# Weighing substitutions in a nanobody against mRNA interferase

The target is an mRNA interferase from the Terrabacteria group.

Target sequence: MSAARPLLRRGHIVLVDLDPTVGSEAAKTRPAIVVGNNTANAAASRSERGVITVVPLTSNTGRVHEFQVLVTARESGLPRDSKAQAEQVRTVAVSRVTSVVGWLGAEQMGAVDDALRLHLAL

Starting nanobody, numbered sequentially along the chain: QVQLQESGGGLVQPGGSLRLSCAASGFPFSKYNMSWVRQAPGEGREWVSYINSDGKNTYYADSVKGRFTIARDNVKNTLYLLMDSLKSDDTAVYYCARVAFIFSGGDYSDGKSVWGQGTQVTVSS

In silico complex, binder last:
């Protein structure tokens, strides 16, 4: 199926290429939570040149700091528990987004908001 | 072979209701999150609703919230979209989609997206 660019929303979990390769390592795709406002997300989706703001997820859940949020597989649609790393919030080009693979509900997004406020001293 | 077959679309007047169904085969339906996606002519694809594998967590786009209900039957391997209070802006082809995300070998990987052929919903007076 030919894919049109998805309309991205706050709370969507998307796959993005967040890290460059080192040496001969294969590029990795990581899940990330869309955290930008939906007006900006819609504009980026339409423009094909826009950027979105995301918080990356990692499956390394051994220590969850106050500026991080544990995200269970059940709550997110991901295949295993992950943690949102608000301290690693970043922009990515919308063209780096290949698919929507999960979502967070209001409670978990509230926790992500709190983690971002804490990290950013807001 | 992985197959998704949508049905239940049609012509309906504004304010009317439709129930879309999506029959799934060829994969363990109960292990996958599912979604409904629509596309009107000249528009991008809009993910209108998601439901997690056990049916207890759902998401709705603001454009349909309060009017559409997603449900799944993991015994019958069927996904549903109950559409009430339909508006002309709801006119689109509606696709059933399996959310493509797998975990393999200790890494996340993007599995193949699987879509049905779509069912047309037309809302006109």
């Amino acid at each position: 199926m030919s894919a049109a660019r998805p309309l991205l929303r706050r709370g969507h979990i998307v796959l993005v290429d967040l890290d460059p390769t080192v040496g001969s390592e294969a590029a990795k795709t990581r899940p990330a939570i869309v955290v930008g406002n939906n007006t900006a997300n819609a504009a980026a989706s339409r423009s094909e040149r826009g950027v979105i703001t995301v918080v990356p997820l990692t499956s390394n859940t051994g220590r969850v700091h106050e500026f991080q949020v544990l995200v269970t597989a059940r709550e997110s649609g991901l295949p295993r528990d992950s943690k949102a790393q608000a301290e690693q919030v970043r922009t990515v080009a919308v063209s780096r987004v290949t698919s929507v693979v999960g979502w967070l509900g209001a409670e978990q997004m509230g926790a992500v908001d709190d983690a971002l406020r804490l990290h950013l001293a807001l | 072979q992985v197959q998704l077959q949508e049905s239940g679309g049609g012509l309906v007047q504004p304010g009317g209701s439709l129930r879309l169904s999506c029959a799934a085969s060829g994969f363990p339906f109960s292990k996958y999150n599912m979604s409904w996606v629509r596309q009107a002519p000249g528009e991008g694809r809009e993910w209108v609703s998601y439901i997690n594998s056990d049916g207890k967590n759902t998401y709705y786009a603001d454009s349909v919230k309060g009017r559409f209900t997603i449900a799944r039957d993991n015994v019958k391997n069927t996904l549903y979209l109950l559409m009430d209070s339909l508006k002309s802006d709801d006119t689109a082809v509606y696709y059933c989609a399996r959310v493509a995300f797998i975990f393999s070998g200790g890494d996340y990987s993007d599995g193949k997206s699987v879509w049905g052929q779509g069912t047309q919903v037309t809302v006109s007076s």

All structures and binding effects here are computed estimates, which would take experiments to confirm.

## D107Y

In the binder's CDR3 loop, Asp107 forms a salt bridge with the target's Lys28. What happens if tyrosine takes its place?

The candidate ranks lower, so the starting design remains the baseline. Tyr107 cannot be placed reliably, but a neutral ring cannot form a salt bridge, which may explain the cost.

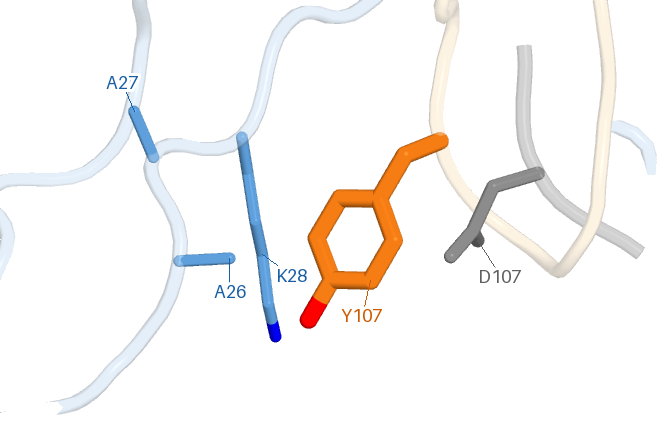
D107Y near the target's Lys28, with the old side chain gray, the new one orange and target residues blue. These views use one predicted model apiece and draw its polar contacts as dashes; the text follows the consensus of the predictions, so the two can differ.

## D110N

Also in CDR3, Asp110 rests against the target's Leu15 and hydrogen-bonds to its Thr98. How does uncharged asparagine compare?

The substitution is predicted to be neutral and is not kept. Its pose is uncertain, though asparagine's similar size and capacity for hydrogen bonding may be enough here.

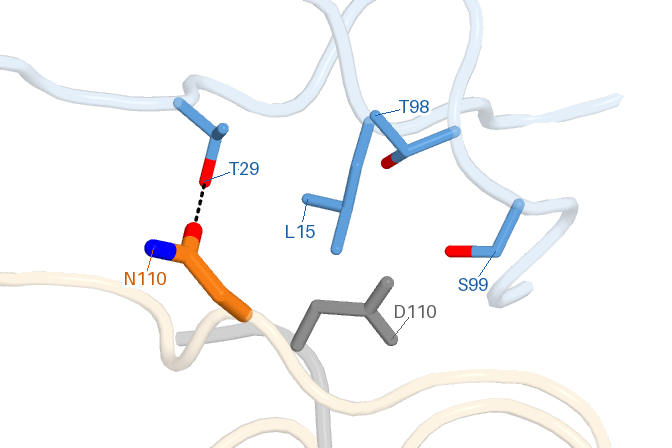
D110N beside the target's Leu15, Thr98 and Ser99.

## Y59R

The binder's Tyr59, in CDR2, lies against Trp103 on a target strand. What does arginine do here?

The modelled interaction gets much stronger, and this candidate becomes the baseline. Arg59 hydrogen-bonds to the backbone of the target's Trp103 and lies along Trp103, Leu104 and Gly105. Its long stem and hydrogen-donating tip probably suit this mix of nonpolar surface and accessible backbone. Elsewhere, binder Asp110 settles against target Thr98, while binder Tyr108 loses a hydrogen bond to target Ser82.

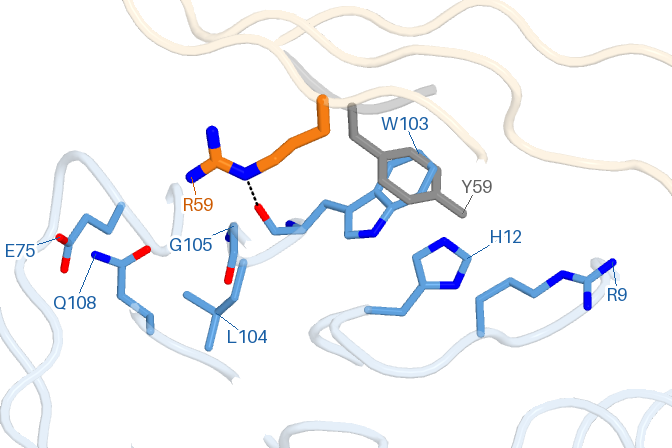
Y59R with the target's Trp103, Leu104 and Gly105.

## R59T

The binder's Arg59 now spans target residues Trp103 to Gly105 and bonds to the Trp103 backbone. How does a small polar threonine fare?

It is far less likely to bind, by the model, so arginine stays. No dependable pose emerges, but threonine is plausibly too short to cover the same stretch.

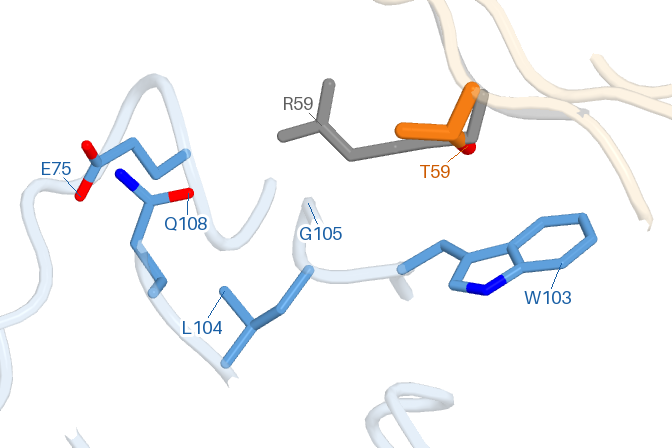
R59T laid onto the earlier design's pose, near the target's Trp103, Leu104 and Gly105.

## Y108W

In the baseline, Tyr108 of CDR3 touches the target's Pro31. Does a larger ring change the prediction?

The candidate ranks about the same, and tyrosine is retained. Trp108 reaches the target's Pro31, Ser59, Leu78, Pro79 and Arg80, while binder Asp110 loses its packing against target Thr98. A broader footprint need not mean stronger predicted binding.

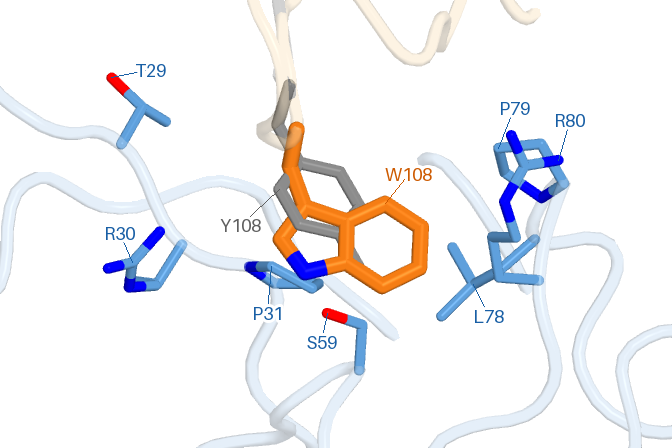
Y108W among the target's Pro31, Ser59, Leu78, Pro79 and Arg80.

## R59F

What if phenylalanine replaces the binder's Arg59, which meets both the surface and the backbone of the target's Trp103?

This is predicted to be strongly deleterious, and the baseline stands. The ring's placement is uncertain, but it offers neither a positive charge nor a hydrogen-bond donor, and either absence could matter.

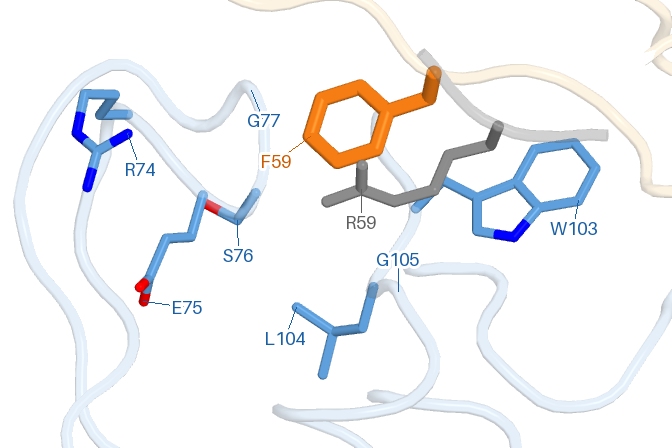
R59F near the target's Glu75, Trp103 and Leu104.

## G106P

Gly106 in CDR3 has no lasting contact with the target. What follows from putting proline there?

The modelled interaction gets weaker, so glycine stays. Pro106 likewise has no steady partner. Elsewhere, binder Arg45 and Trp47 gain contact with target Pro6, and binder Ile102 with target Leu78, while binder Asp110 loses packing against target Thr98. These shifts do not clearly explain the result; proline may restrict a backbone shape that the loop needs.

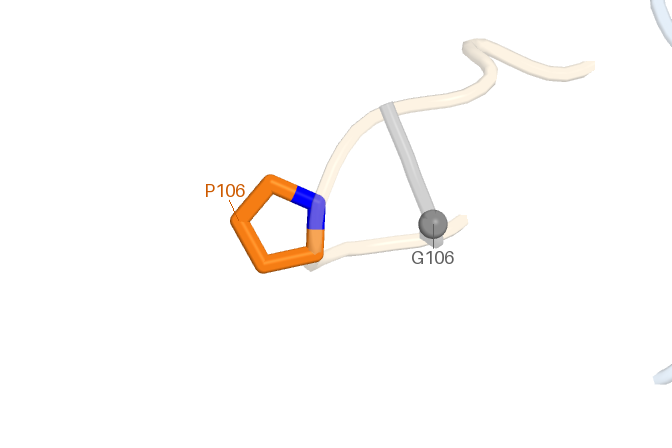
G106P with the old binder laid onto the new pose and no target residue close enough to draw.

## K56E

The binder's Lys56, in CDR2, sits near another positive charge, Arg74 on a target helix. What does reversing the binder's charge do?

It is predicted to be harmless but brings no clear gain, and is not carried forward. Glu56 does form a salt bridge with the target's Arg74. Perhaps water screens this pair, so that neither repulsion nor attraction counts for much.

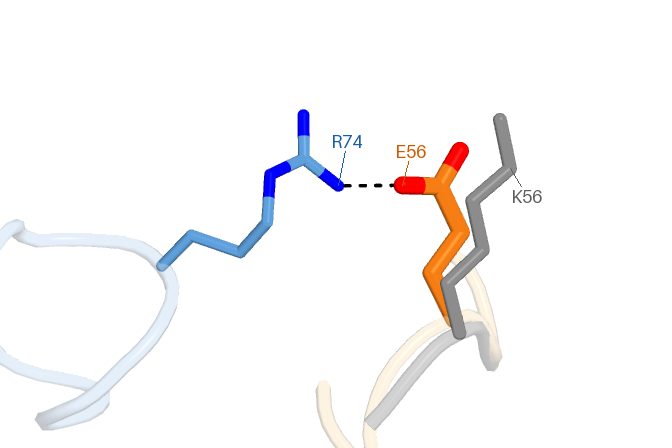
K56E beside the target's Arg74.

## S113T

Ser113 in CDR3 makes no consistent contact with the target. How does threonine, with its extra methyl group, compare?

The substitution is predicted to be beneficial and joins Y59R in the baseline. Thr113 has no steady target contact either. However, the binder's framework residue Arg45 gains hydrogen bonds to the backbone of target Ala4 and Arg5, while binder Asp110 loses packing against target Thr98. The effect seems indirect, perhaps because a branched side chain steadies the base of CDR3.

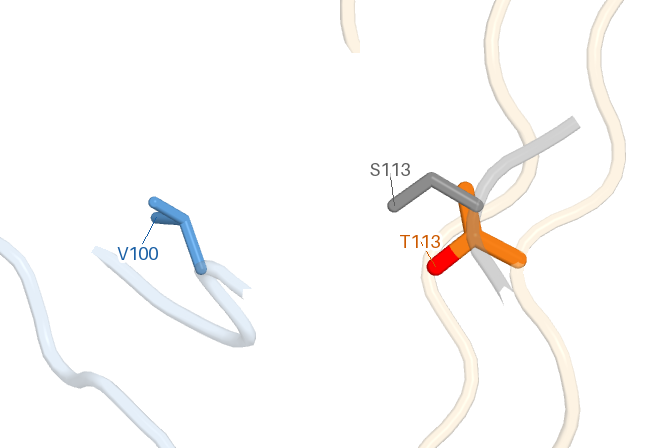
S113T with the target's Val100.

## R59Y

With Thr113 in place, binder Arg59 still follows target residues Trp103 to Gly105 and bonds to the Trp103 backbone. What happens on restoring tyrosine?

The candidate ranks far lower and is set aside. Tyr59 covers the same stretch but hydrogen-bonds to the backbone of the target's Glu75 instead. This suggests that arginine's charge or its particular hydrogen bond matters beyond simple coverage.

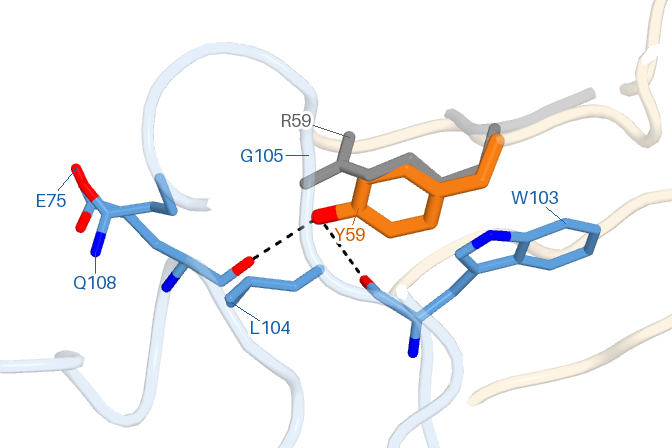
R59Y with the target's Glu75, Trp103, Leu104 and Gly105.

## R59W

Tryptophan offers a broad ring and a hydrogen-bond donor. How does it fare in place of binder Arg59, along the target's Trp103 to Gly105?

By the model, binding becomes much less likely, so the baseline is unchanged. Trp59 touches the target's His12 and Trp103 without the backbone hydrogen bond. Binder Trp47 also loses contact with target Trp103, and binder Arg45 its backbone bond to target Arg5. The rigid ring may unsettle the neighboring framework.

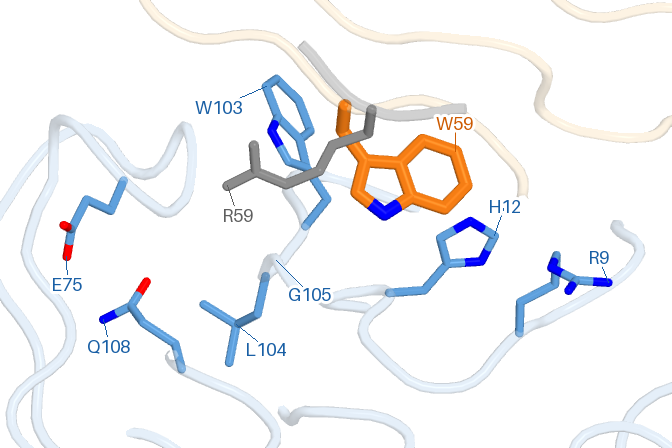
R59W near the target's His12 and Trp103.

## F101V

The binder's Phe101, in CDR3, sits on a hydrophobic patch formed by the target's Leu15, Leu78, Pro79 and Val101. What comes of shrinking it to valine?

This candidate ranks higher and becomes the baseline. Valine touches the same patch, while binder Tyr108 gains contact with target Arg80, and binder Asp110 meets target Leu15 and hydrogen-bonds to target Thr98. The smaller side chain probably lets the surrounding loop settle closer.

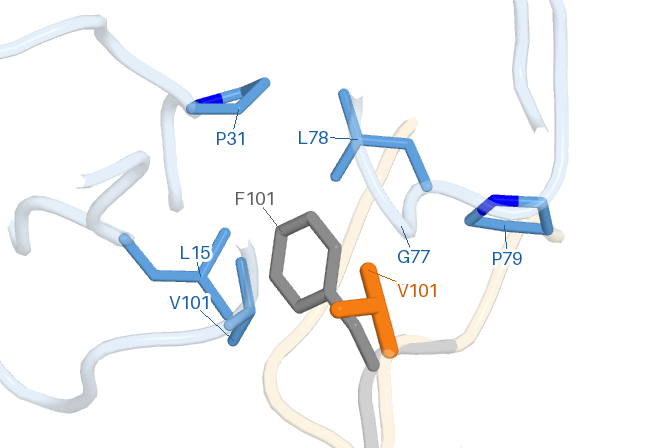
F101V against the target's Leu15, Leu78, Pro79 and Val101.

## N33L

Asn33 in CDR1 hydrogen-bonds to the backbone of the target's Gly77. How does leucine, similar in size but nonpolar, behave?

It is predicted to be very harmful, and asparagine stays. Leu33 leans on the target's Val101 and Trp103, and the pose shifts. Binder Arg45 and Trp47 gain contacts near the target's N-terminus, but the former loses its backbone bond to target Leu7 and the latter leaves target His12 and Val100. Asparagine's hydrogen bond may help hold the binder in register.

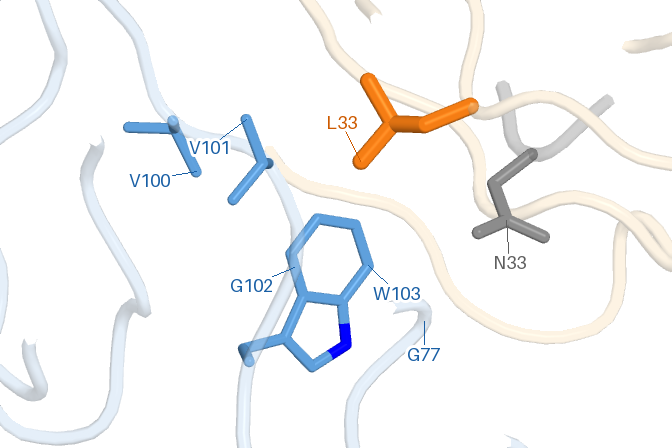
N33L with the target's Gly77, Val101 and Trp103.

## R59D

Binder Arg59 carries a positive charge to the target's Trp103 to Gly105 segment. What does a short, negative aspartate do?

The modelled interaction gets much weaker, and the substitution is dropped. In a shifted pose, Asp59 touches the target's Trp103, forms a salt bridge with its Arg9 and hydrogen-bonds to its His12. Binder Asn33 and Tyr108 gain bonds to the target backbone, but binder Lys65 nears the like-charged Arg9, binder Arg45 loses its backbone pairing, and binder Trp47 leaves target Val100. The new bonds apparently cannot repay the disruption.

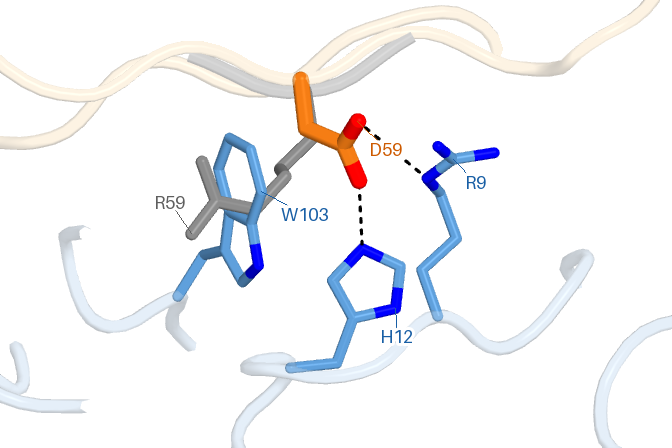
R59D with the old binder laid onto the new pose, near the target's Arg9, His12 and Trp103.

## Y50H

Tyr50 in CDR2 lies against the target's Gly102 and Trp103. What is the effect of histidine's smaller ring?

The prediction is neutral, so tyrosine remains. His50 only grazes the target's Val101, Gly102 and Trp103, and binder Trp47 loses contact with target His12. Close packing at position 50 seems to contribute little.

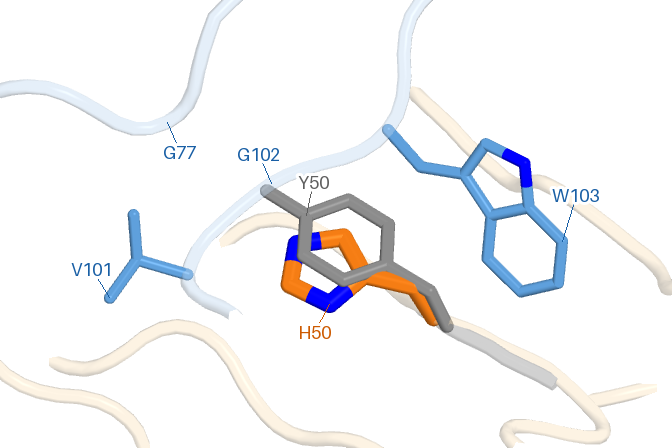
Y50H beside the target's Val101, Gly102 and Trp103.

## S109M

Ser109 in CDR3 just brushes the target's Leu15 and Thr29. What does a longer, hydrophobic methionine do?

The modelled interaction hardly changes, and serine is kept. Met109 makes only glancing contact with target Leu15, so its added surface probably goes unused.

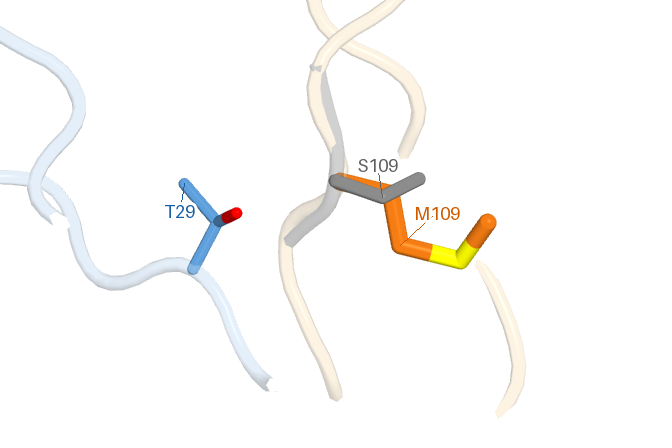
S109M near the target's Thr29.

## N57W

Asn57 in CDR2 hydrogen-bonds to the backbone of the target's Arg74. How does tryptophan compare?

The candidate ranks about level with the baseline and is not adopted. Trp57 contacts the target's Arg74, Glu75 and Gln108 and bonds to its Trp103 backbone, while binder Arg59 loses its own bond there. Binder Tyr50 gains packing and a hydrogen bond with target Val101. The gains and losses may simply cancel.

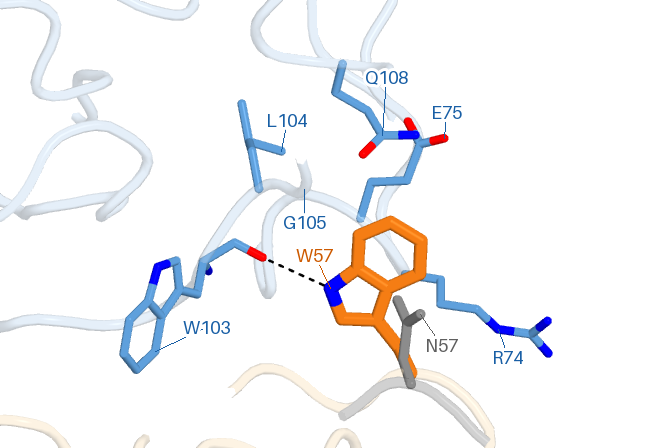
N57W among the target's Arg74, Glu75, Trp103 and Gln108.

## Y59R+F101V+S113T

The best design overall carries these three substitutions and ranks far higher than the start, with a confidently predicted interface.

Final sequence: QVQLQESGGGLVQPGGSLRLSCAASGFPFSKYNMSWVRQAPGEGREWVSYINSDGKNTRYADSVKGRFTIARDNVKNTLYLLMDSLKSDDTAVYYCARVAVIFSGGDYSDGKTVWGQGTQVTVSS

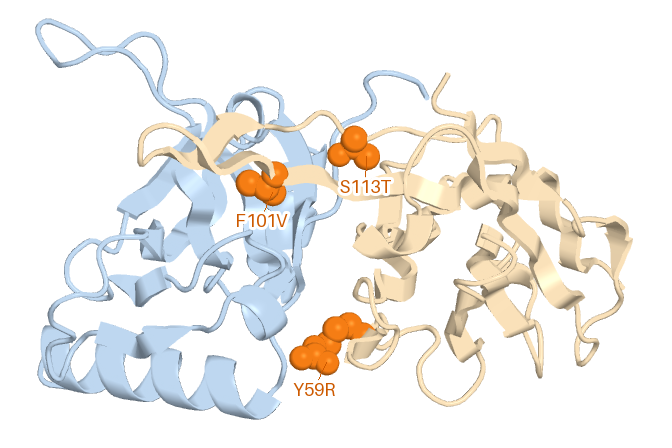
The whole final complex, with the target pale blue, the binder pale orange and side chains that differ from the start as orange spheres.

## What this target wants from a binder

The predictions most clearly favor arginine at binder position 59, lying along the target's Trp103 to Gly105 and bonding to the backbone. Tyrosine, phenylalanine, tryptophan, threonine and aspartate all rank far lower. They also favor compact valine over phenylalanine at binder position 101, on the target's hydrophobic patch, and threonine at 113, probably for its effect on the loop.

Among the binder's original residues, the predictions support keeping Asn33 for its bond to target Gly77, acidic Asp107 opposite target Lys28, and flexible Gly106. Framework Arg45 and Trp47 and CDR3 Phe103 also carry the modelled interface, though no substitution tests them. Binder positions 50, 56, 57, 108, 109 and 110 each tolerate the one alternative tried, without gain.

By the model, the changes to avoid are replacing the polar anchors at 33, 59 and 107 with hydrophobic side chains, reversing the charge at 59, and putting proline at 106. Extra bulk or a new salt bridge does not by itself make the predicted interaction stronger.